The target was an N-acetyltransferase domain-containing protein from unclassified viruses.

Target sequence: MDRPPIHRLRRESNPHRPTLQNRVYVMVGDEVASEVEFDIALCDIAWVRTYAGHADRGYATLALADAVDWLRESGQCRSVSLFMWPQYGADYQRLYGFYRRLGFRPATRTERRKVWDRRPCRLVRDL

Starting antibody Fv, numbered sequentially along each chain: VH: EVQLQQSGAELVRPGALVKLSCKASGFKLKYYYMHWVKQRPEQGLELIGWIDADNGKTIYDPKFQDKASITADTSSNTAYLQLSSLTSEDTAVYYCARLESRYGLYWGQGTTLTVSS VL: DIKMTQSPSSMSASLGESVTITCKASRDVFEFLSWYQQKPWKSPKTLIYYYNILADGVPSRFSGSGSGQDYSLTISSLESDDTATYYCLQHFDDPPTFGSGTKLELK

All structures and binding changes here were computed predictions, not measurements.

In round 1, VH D54G with VL Y50K yielded a binder predicted to grip the target far less firmly than the starting design, which remained the reference. VH D54 in CDR-H2 had formed a salt bridge with target R49 and a hydrogen bond to the backbone of target A52, while VL Y50 in CDR-L2 had rested against target L42. Glycine removed the acid and lysine put a charge beside a hydrophobic residue, but the variant could not be placed reliably, and neither edit could be blamed alone.

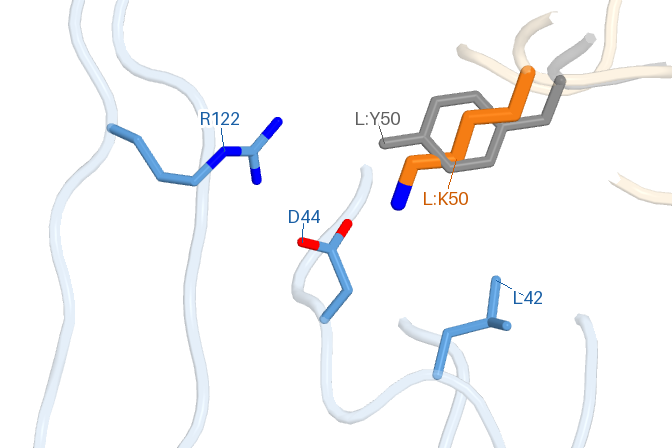
VL Y50K is shown with target L42, D44 and R122, with the old side chain gray, the new one orange and target residues blue. The close-ups each come from a single predicted structure, whose polar contacts are dashed; the description keeps to bonds found in a majority of the models.

According to the prediction, VH Y103R in round 2 made the binder better at holding the target. This CDR-H3 tyrosine had touched target Q21 and hydrogen-bonded to target D39. Arginine kept the first contact and turned the second into a salt bridge, while VH S101 gained a hydrogen bond to target E37. A positive charge probably suited this acidic patch, and the variant became the reference.

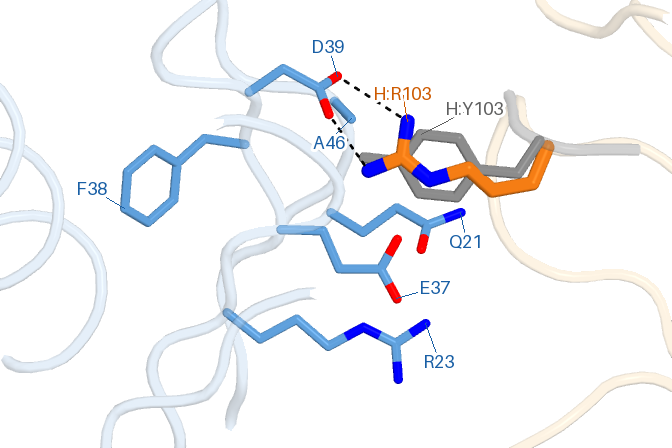
VH Y103R is shown with target Q21, R23, E37 and D39.

Per the model, binding after VH R102K and VL L54N in round 3 moved sharply downward from the reference. VH R102 in CDR-H3 had bridged target D39 and D44, and VL L54 in CDR-L2 had hydrogen-bonded through its backbone to target R17. Lysine may have been unable to span both acids as arginine's broad tip did, though no dependable structure emerged to check this. Both edits were dropped.

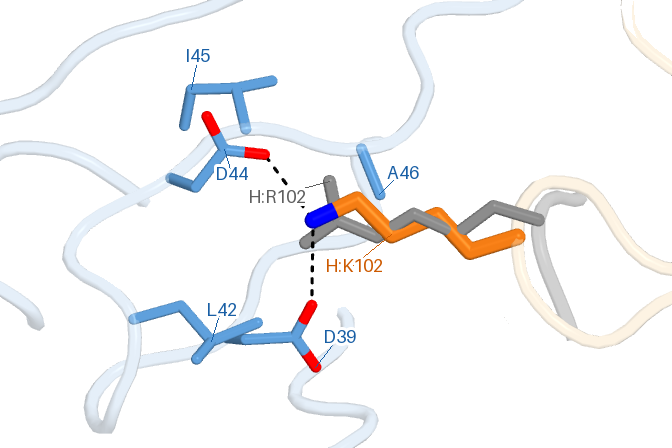
VH R102K is shown with target D39, D44 and A46.

With VH N55D and VH S101G in round 4, predicted engagement with the target faded, so the reference stood. VH position 55 in CDR-H2 made no lasting contact in either form. In CDR-H3, glycine gave up the serine's hydrogen bond to target E37 and its contact with target W47. Neighboring VH E100 also lost its salt bridge to target R23, suggesting a wider disturbance of the loop.

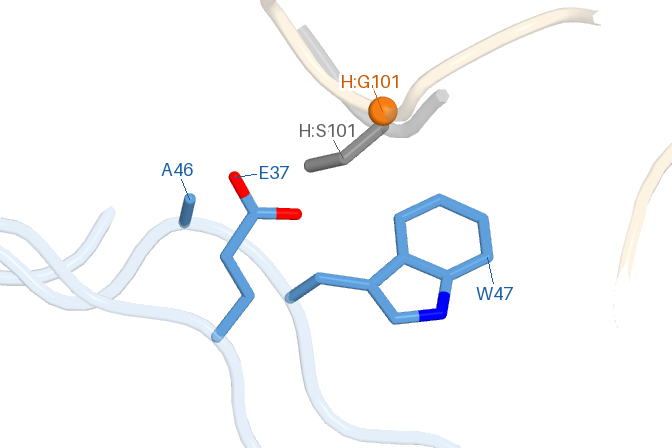
VH S101G is shown with target E37, A46 and W47.

Round 5 combined VL F30Y and VL H91T, yielding a binder expected to grip more firmly, which became the reference. The new CDR-L1 tyrosine lay against target F83 and P120 just as phenylalanine had, and VL position 91 in CDR-L3 had no consistent partner before or after. The contacts did not explain the gain or show which edit produced it.

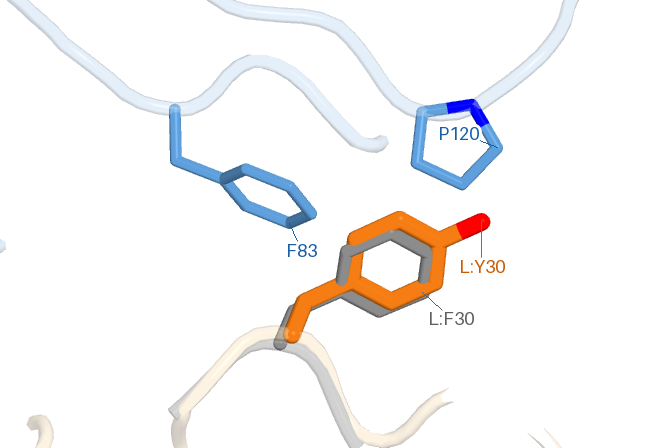
VL F30Y is shown with target F83 and P120.

In round 6, VH S101G alone made the binder much worse at holding the target, according to the prediction, and was discarded. Glycine only grazed target W47, where serine had fitted closely, and the salt bridge from VH E100 to target R23 disappeared again. Besides removing a side chain, glycine frees the backbone, which may have unsettled this contacting stretch of CDR-H3.

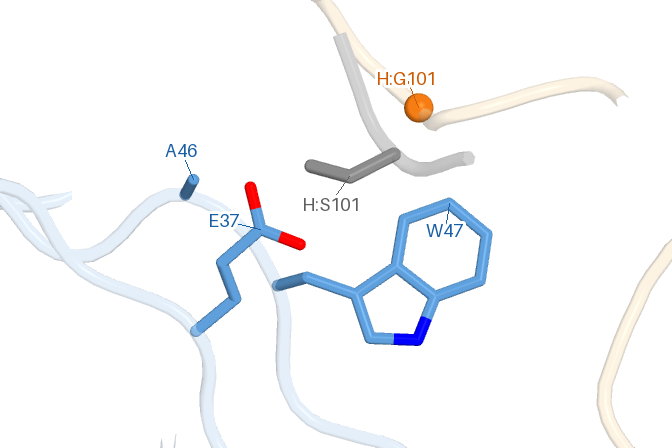
VH S101G is shown beside target E37, A46 and W47.

After VH S101G and VL D94K in round 7, modelled binding moved steeply downward, leaving the reference unchanged. The CDR-L3 lysine settled against target Y88, which aspartate had only brushed, and new hydrogen bonds joined VH Y32 to target R23 and the VL F92 backbone to target Q87. However, target W47 lost its contact with VH Y33 and most of that with VH position 101. The additions apparently could not make up for the glycine.

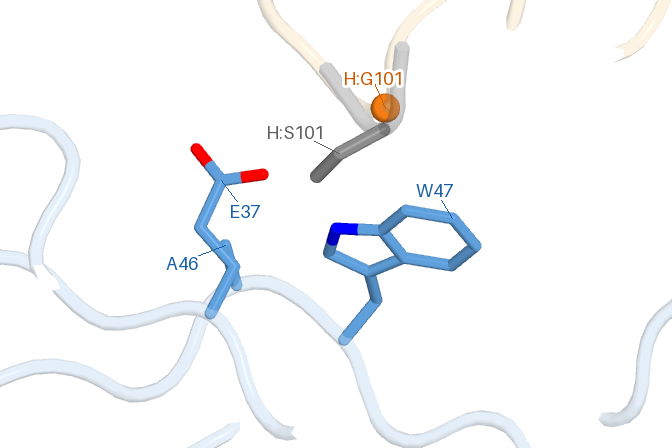
VH S101G is shown near target E37, A46 and W47.

With VH L99G and VL D93G in round 8, predicted engagement intensified, and both edits entered the reference. Neither position, in CDR-H3 and CDR-L3 respectively, touched the target consistently before or after, though VL Y50 regained contact with target L42. The effect was presumably indirect, perhaps because one or both loops had more room to settle.

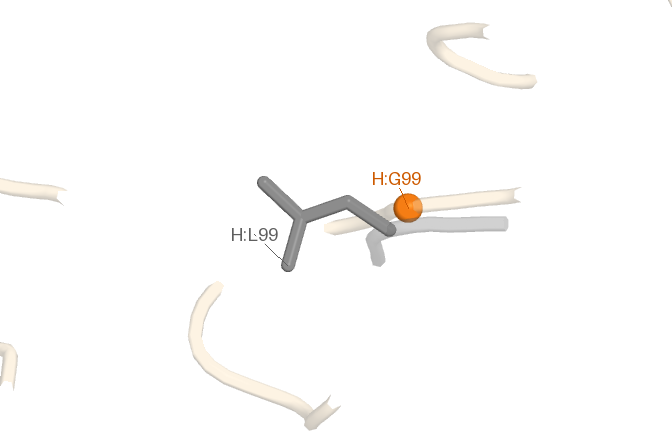
VH L99G is shown with no target residue close enough to be drawn.

In round 9, VL F32S with VL A55S yielded a binder predicted to grip about as firmly as the reference, which was retained. Serine in CDR-L1 lost the aromatic contact with target F83, VL position 55 in CDR-L2 still only skimmed target R17, and VH Y33 picked up a contact with target R49. The VL F32 ring was therefore either dispensable or compensated for.

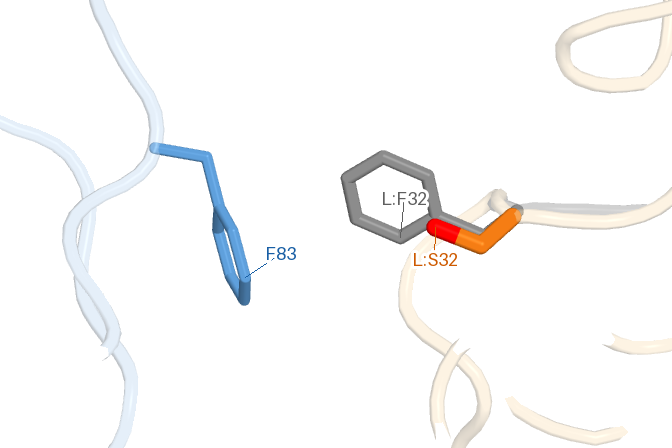
VL F32S is shown with target F83.

According to the prediction, VH R102Q in round 10 made the binder worse at holding the target, and it was not kept. Arginine had paired with target D39 and D44 and leaned on target A46, whereas neutral glutamine merely brushed target Q87. VL Y50 also left target L42. New contacts from VH Y33 to target R49 and Y88 did not compensate, suggesting that the charge pairing mattered.

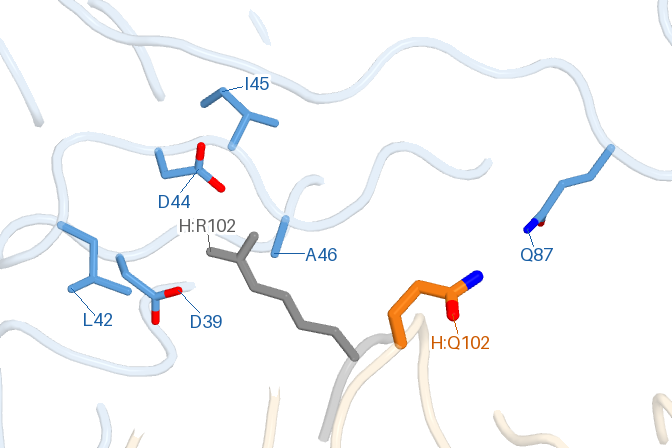
VH R102Q is shown with target D39, D44, A46 and Q87.

Per the model, binding after VH I59A in round 11 moved neither up nor down to any real extent. Neither isoleucine nor alanine at this CDR-H2 position held a stable target contact, so trimming the side chain probably had little to disturb. The reference stayed.

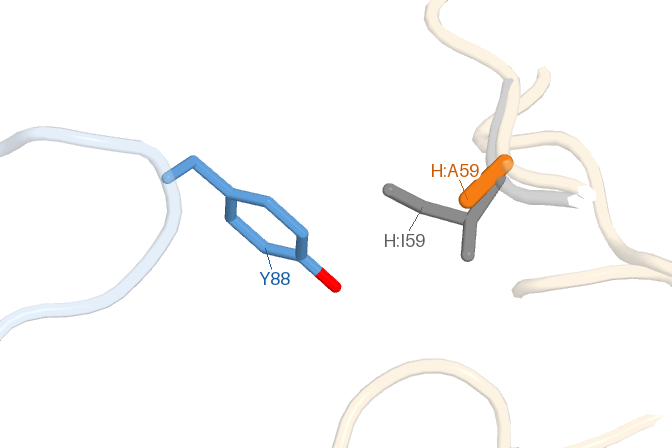
VH I59A is shown with target Y88.

Round 12 introduced VH D54W and VL D56W, and computed engagement faded. The VH tryptophan kept the hydrogen bond to the target A52 backbone and lay against target E31 and Y51. In CDR-L2, VL D56 had made a hydrogen bond to target N14 and a salt bridge to target R17, which tryptophan exchanged for packing against target H16 and R17. Bulk may have been a poor substitute for those polar bonds, although the edits were not separated. Neither was kept.

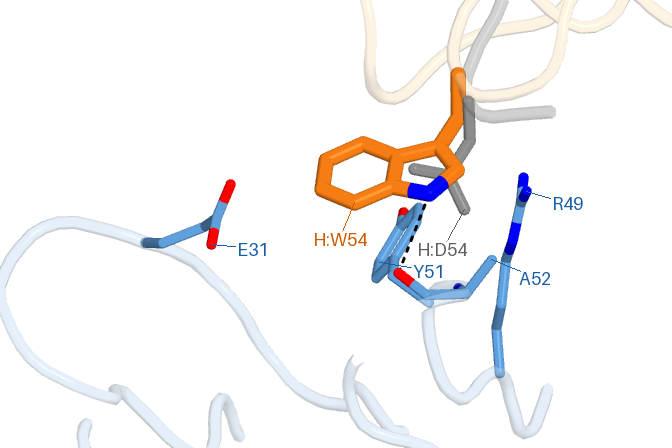
VH D54W is shown with target E31, R49, Y51 and A52.

In round 13, VH Y31R with VH E100Y yielded a binder expected to grip about as firmly as the reference, which stood. In CDR-H1, arginine still lay against target V32 and Y51 and traded a hydrogen bond to the V32 backbone for bonds to target Y25 and R49, but it approached the positive target R23. VH Y100 lost glutamate's salt bridge to R23, yet removed a like charge near target E37, hydrogen-bonded to target E35 and touched target W47. Gains and losses plausibly cancelled.

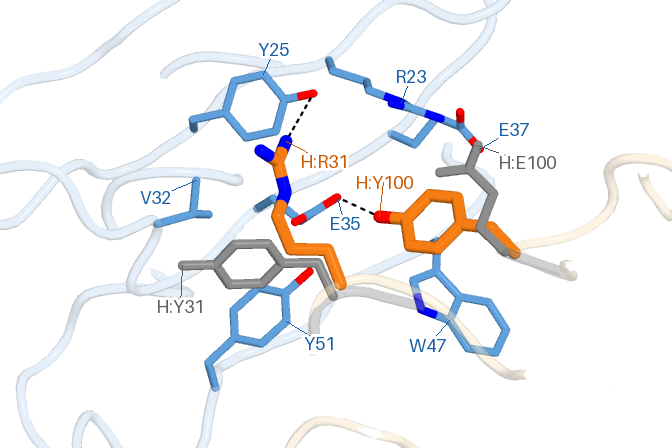
VH Y31R and VH E100Y are shown with target R23, Y25, V32, E35, E37, W47 and Y51.

The prediction for round 14 was that VH R103Y with VL A55K made the binder no better or worse at holding the target, so neither was adopted. By now VH R103 hydrogen-bonded to target Q21 and sat near the positive target R23, without its earlier salt bridge. Tyrosine restored a hydrogen bond to target D39, while VH S101 lost its bond to target E37. VL position 55 remained at the fringe of target R17. Arginine's earlier advantage may have depended on the surrounding loops.

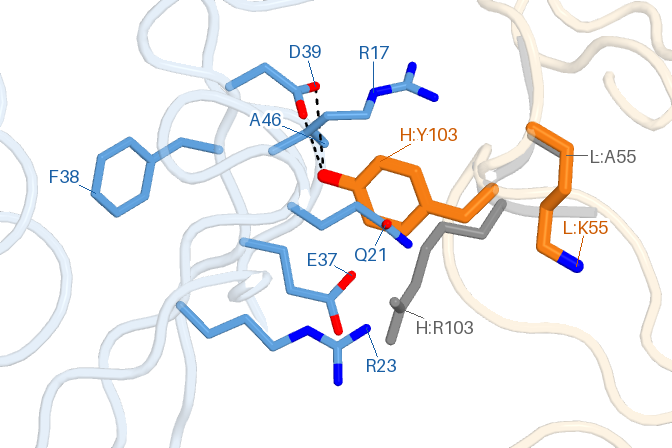
VH R103Y and VL A55K are shown with target R17, Q21, R23, E37 and D39.

After VH Y31N and VL F92I in round 15, modelled binding fell far below the reference, and both were dropped. Asparagine stayed against target Y51 and made backbone hydrogen bonds, but lost hold of target V32. Isoleucine in CDR-L3 kept target F83 but no longer reached target W85. Elsewhere, VL E31 gained a salt bridge to target R122, while VH E100 neared the acidic target E35 and VH S101 lost its bond to target E37. Reduced aromatic surface was a plausible cause, with each edit's share unknown.

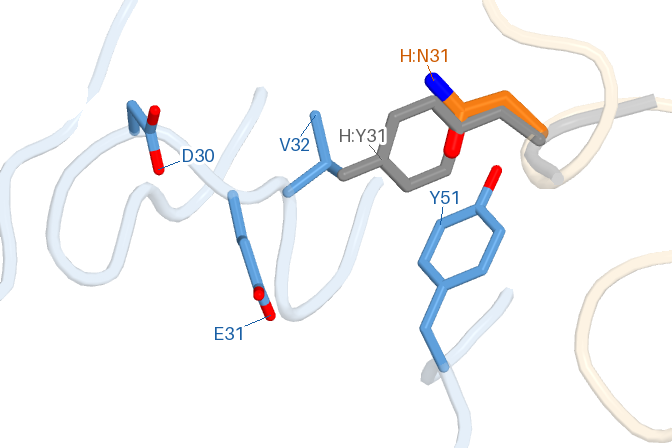
VH Y31N is shown with target D30, E31, V32 and Y51.

With VH Y33N and VH R102K in round 16, predicted engagement faded, and the reference held. Asparagine in CDR-H1 lost the ring's contact with target W47, and lysine paired with target D44 but not D39. Contacts with target Q21, E37 and L42 also slipped, although VH D52 gained a hydrogen bond to target Y88. Lysine seemed an incomplete replacement for arginine, but it was never tested alone.

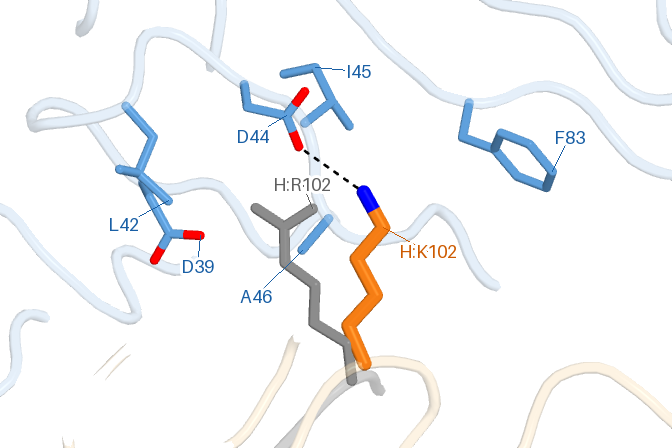
VH R102K is shown with target D39, D44, A46 and F83.

The best design overall was the reference from round 8, predicted to bind far better than the start and with a confidently modelled interface. It carried VH L99G and Y103R together with VL F30Y, H91T and D93G.

Final design: VH: EVQLQQSGAELVRPGALVKLSCKASGFKLKYYYMHWVKQRPEQGLELIGWIDADNGKTIYDPKFQDKASITADTSSNTAYLQLSSLTSEDTAVYYCARGESRRGLYWGQGTTLTVSS VL: DIKMTQSPSSMSASLGESVTITCKASRDVYEFLSWYQQKPWKSPKTLIYYYNILADGVPSRFSGSGSGQDYSLTISSLESDDTATYYCLQTFGDPPTFGSGTKLELK

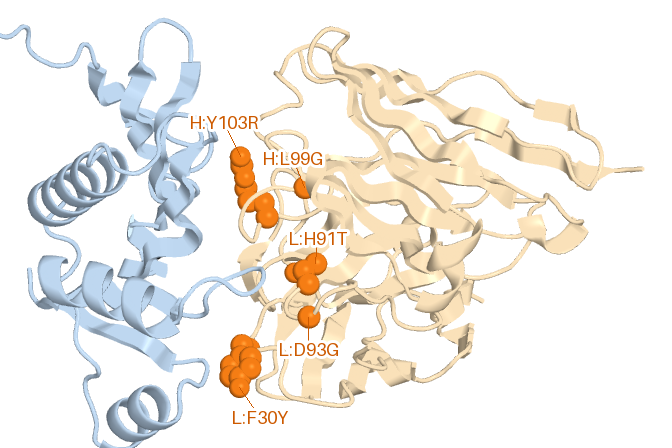
The whole final complex is shown with the target pale blue, the binder pale orange and side chains that differ from the start as orange spheres.

The predictions favored an interface built around CDR-H3. Single edits gave the clearest support for arginine at VH 102, pairing with target D39 and D44, and serine at VH 101, beside target E37 and W47. Arginine at VH 103 helped when introduced, though tyrosine later appeared comparable. Paired edits more tentatively favored aromatic rings at VH 31 for target V32 and Y51, at VH 33 for target W47, at VL 50 for target L42, and at VL 30 and 92 for the target patch of F83, W85 and P120. They also favored keeping aspartate at VH 54, by target A52, and at VL 56, opposite target R17.

The changes to avoid, by these predictions, were glycine at VH 101, loss of arginine at VH 102, shrinking VH 31 and VL 92 together, and replacing both of those aspartates with tryptophan. Glycine was favored only where the side chain had no lasting target contact to lose, at VH 99 and VL 93 as a pair.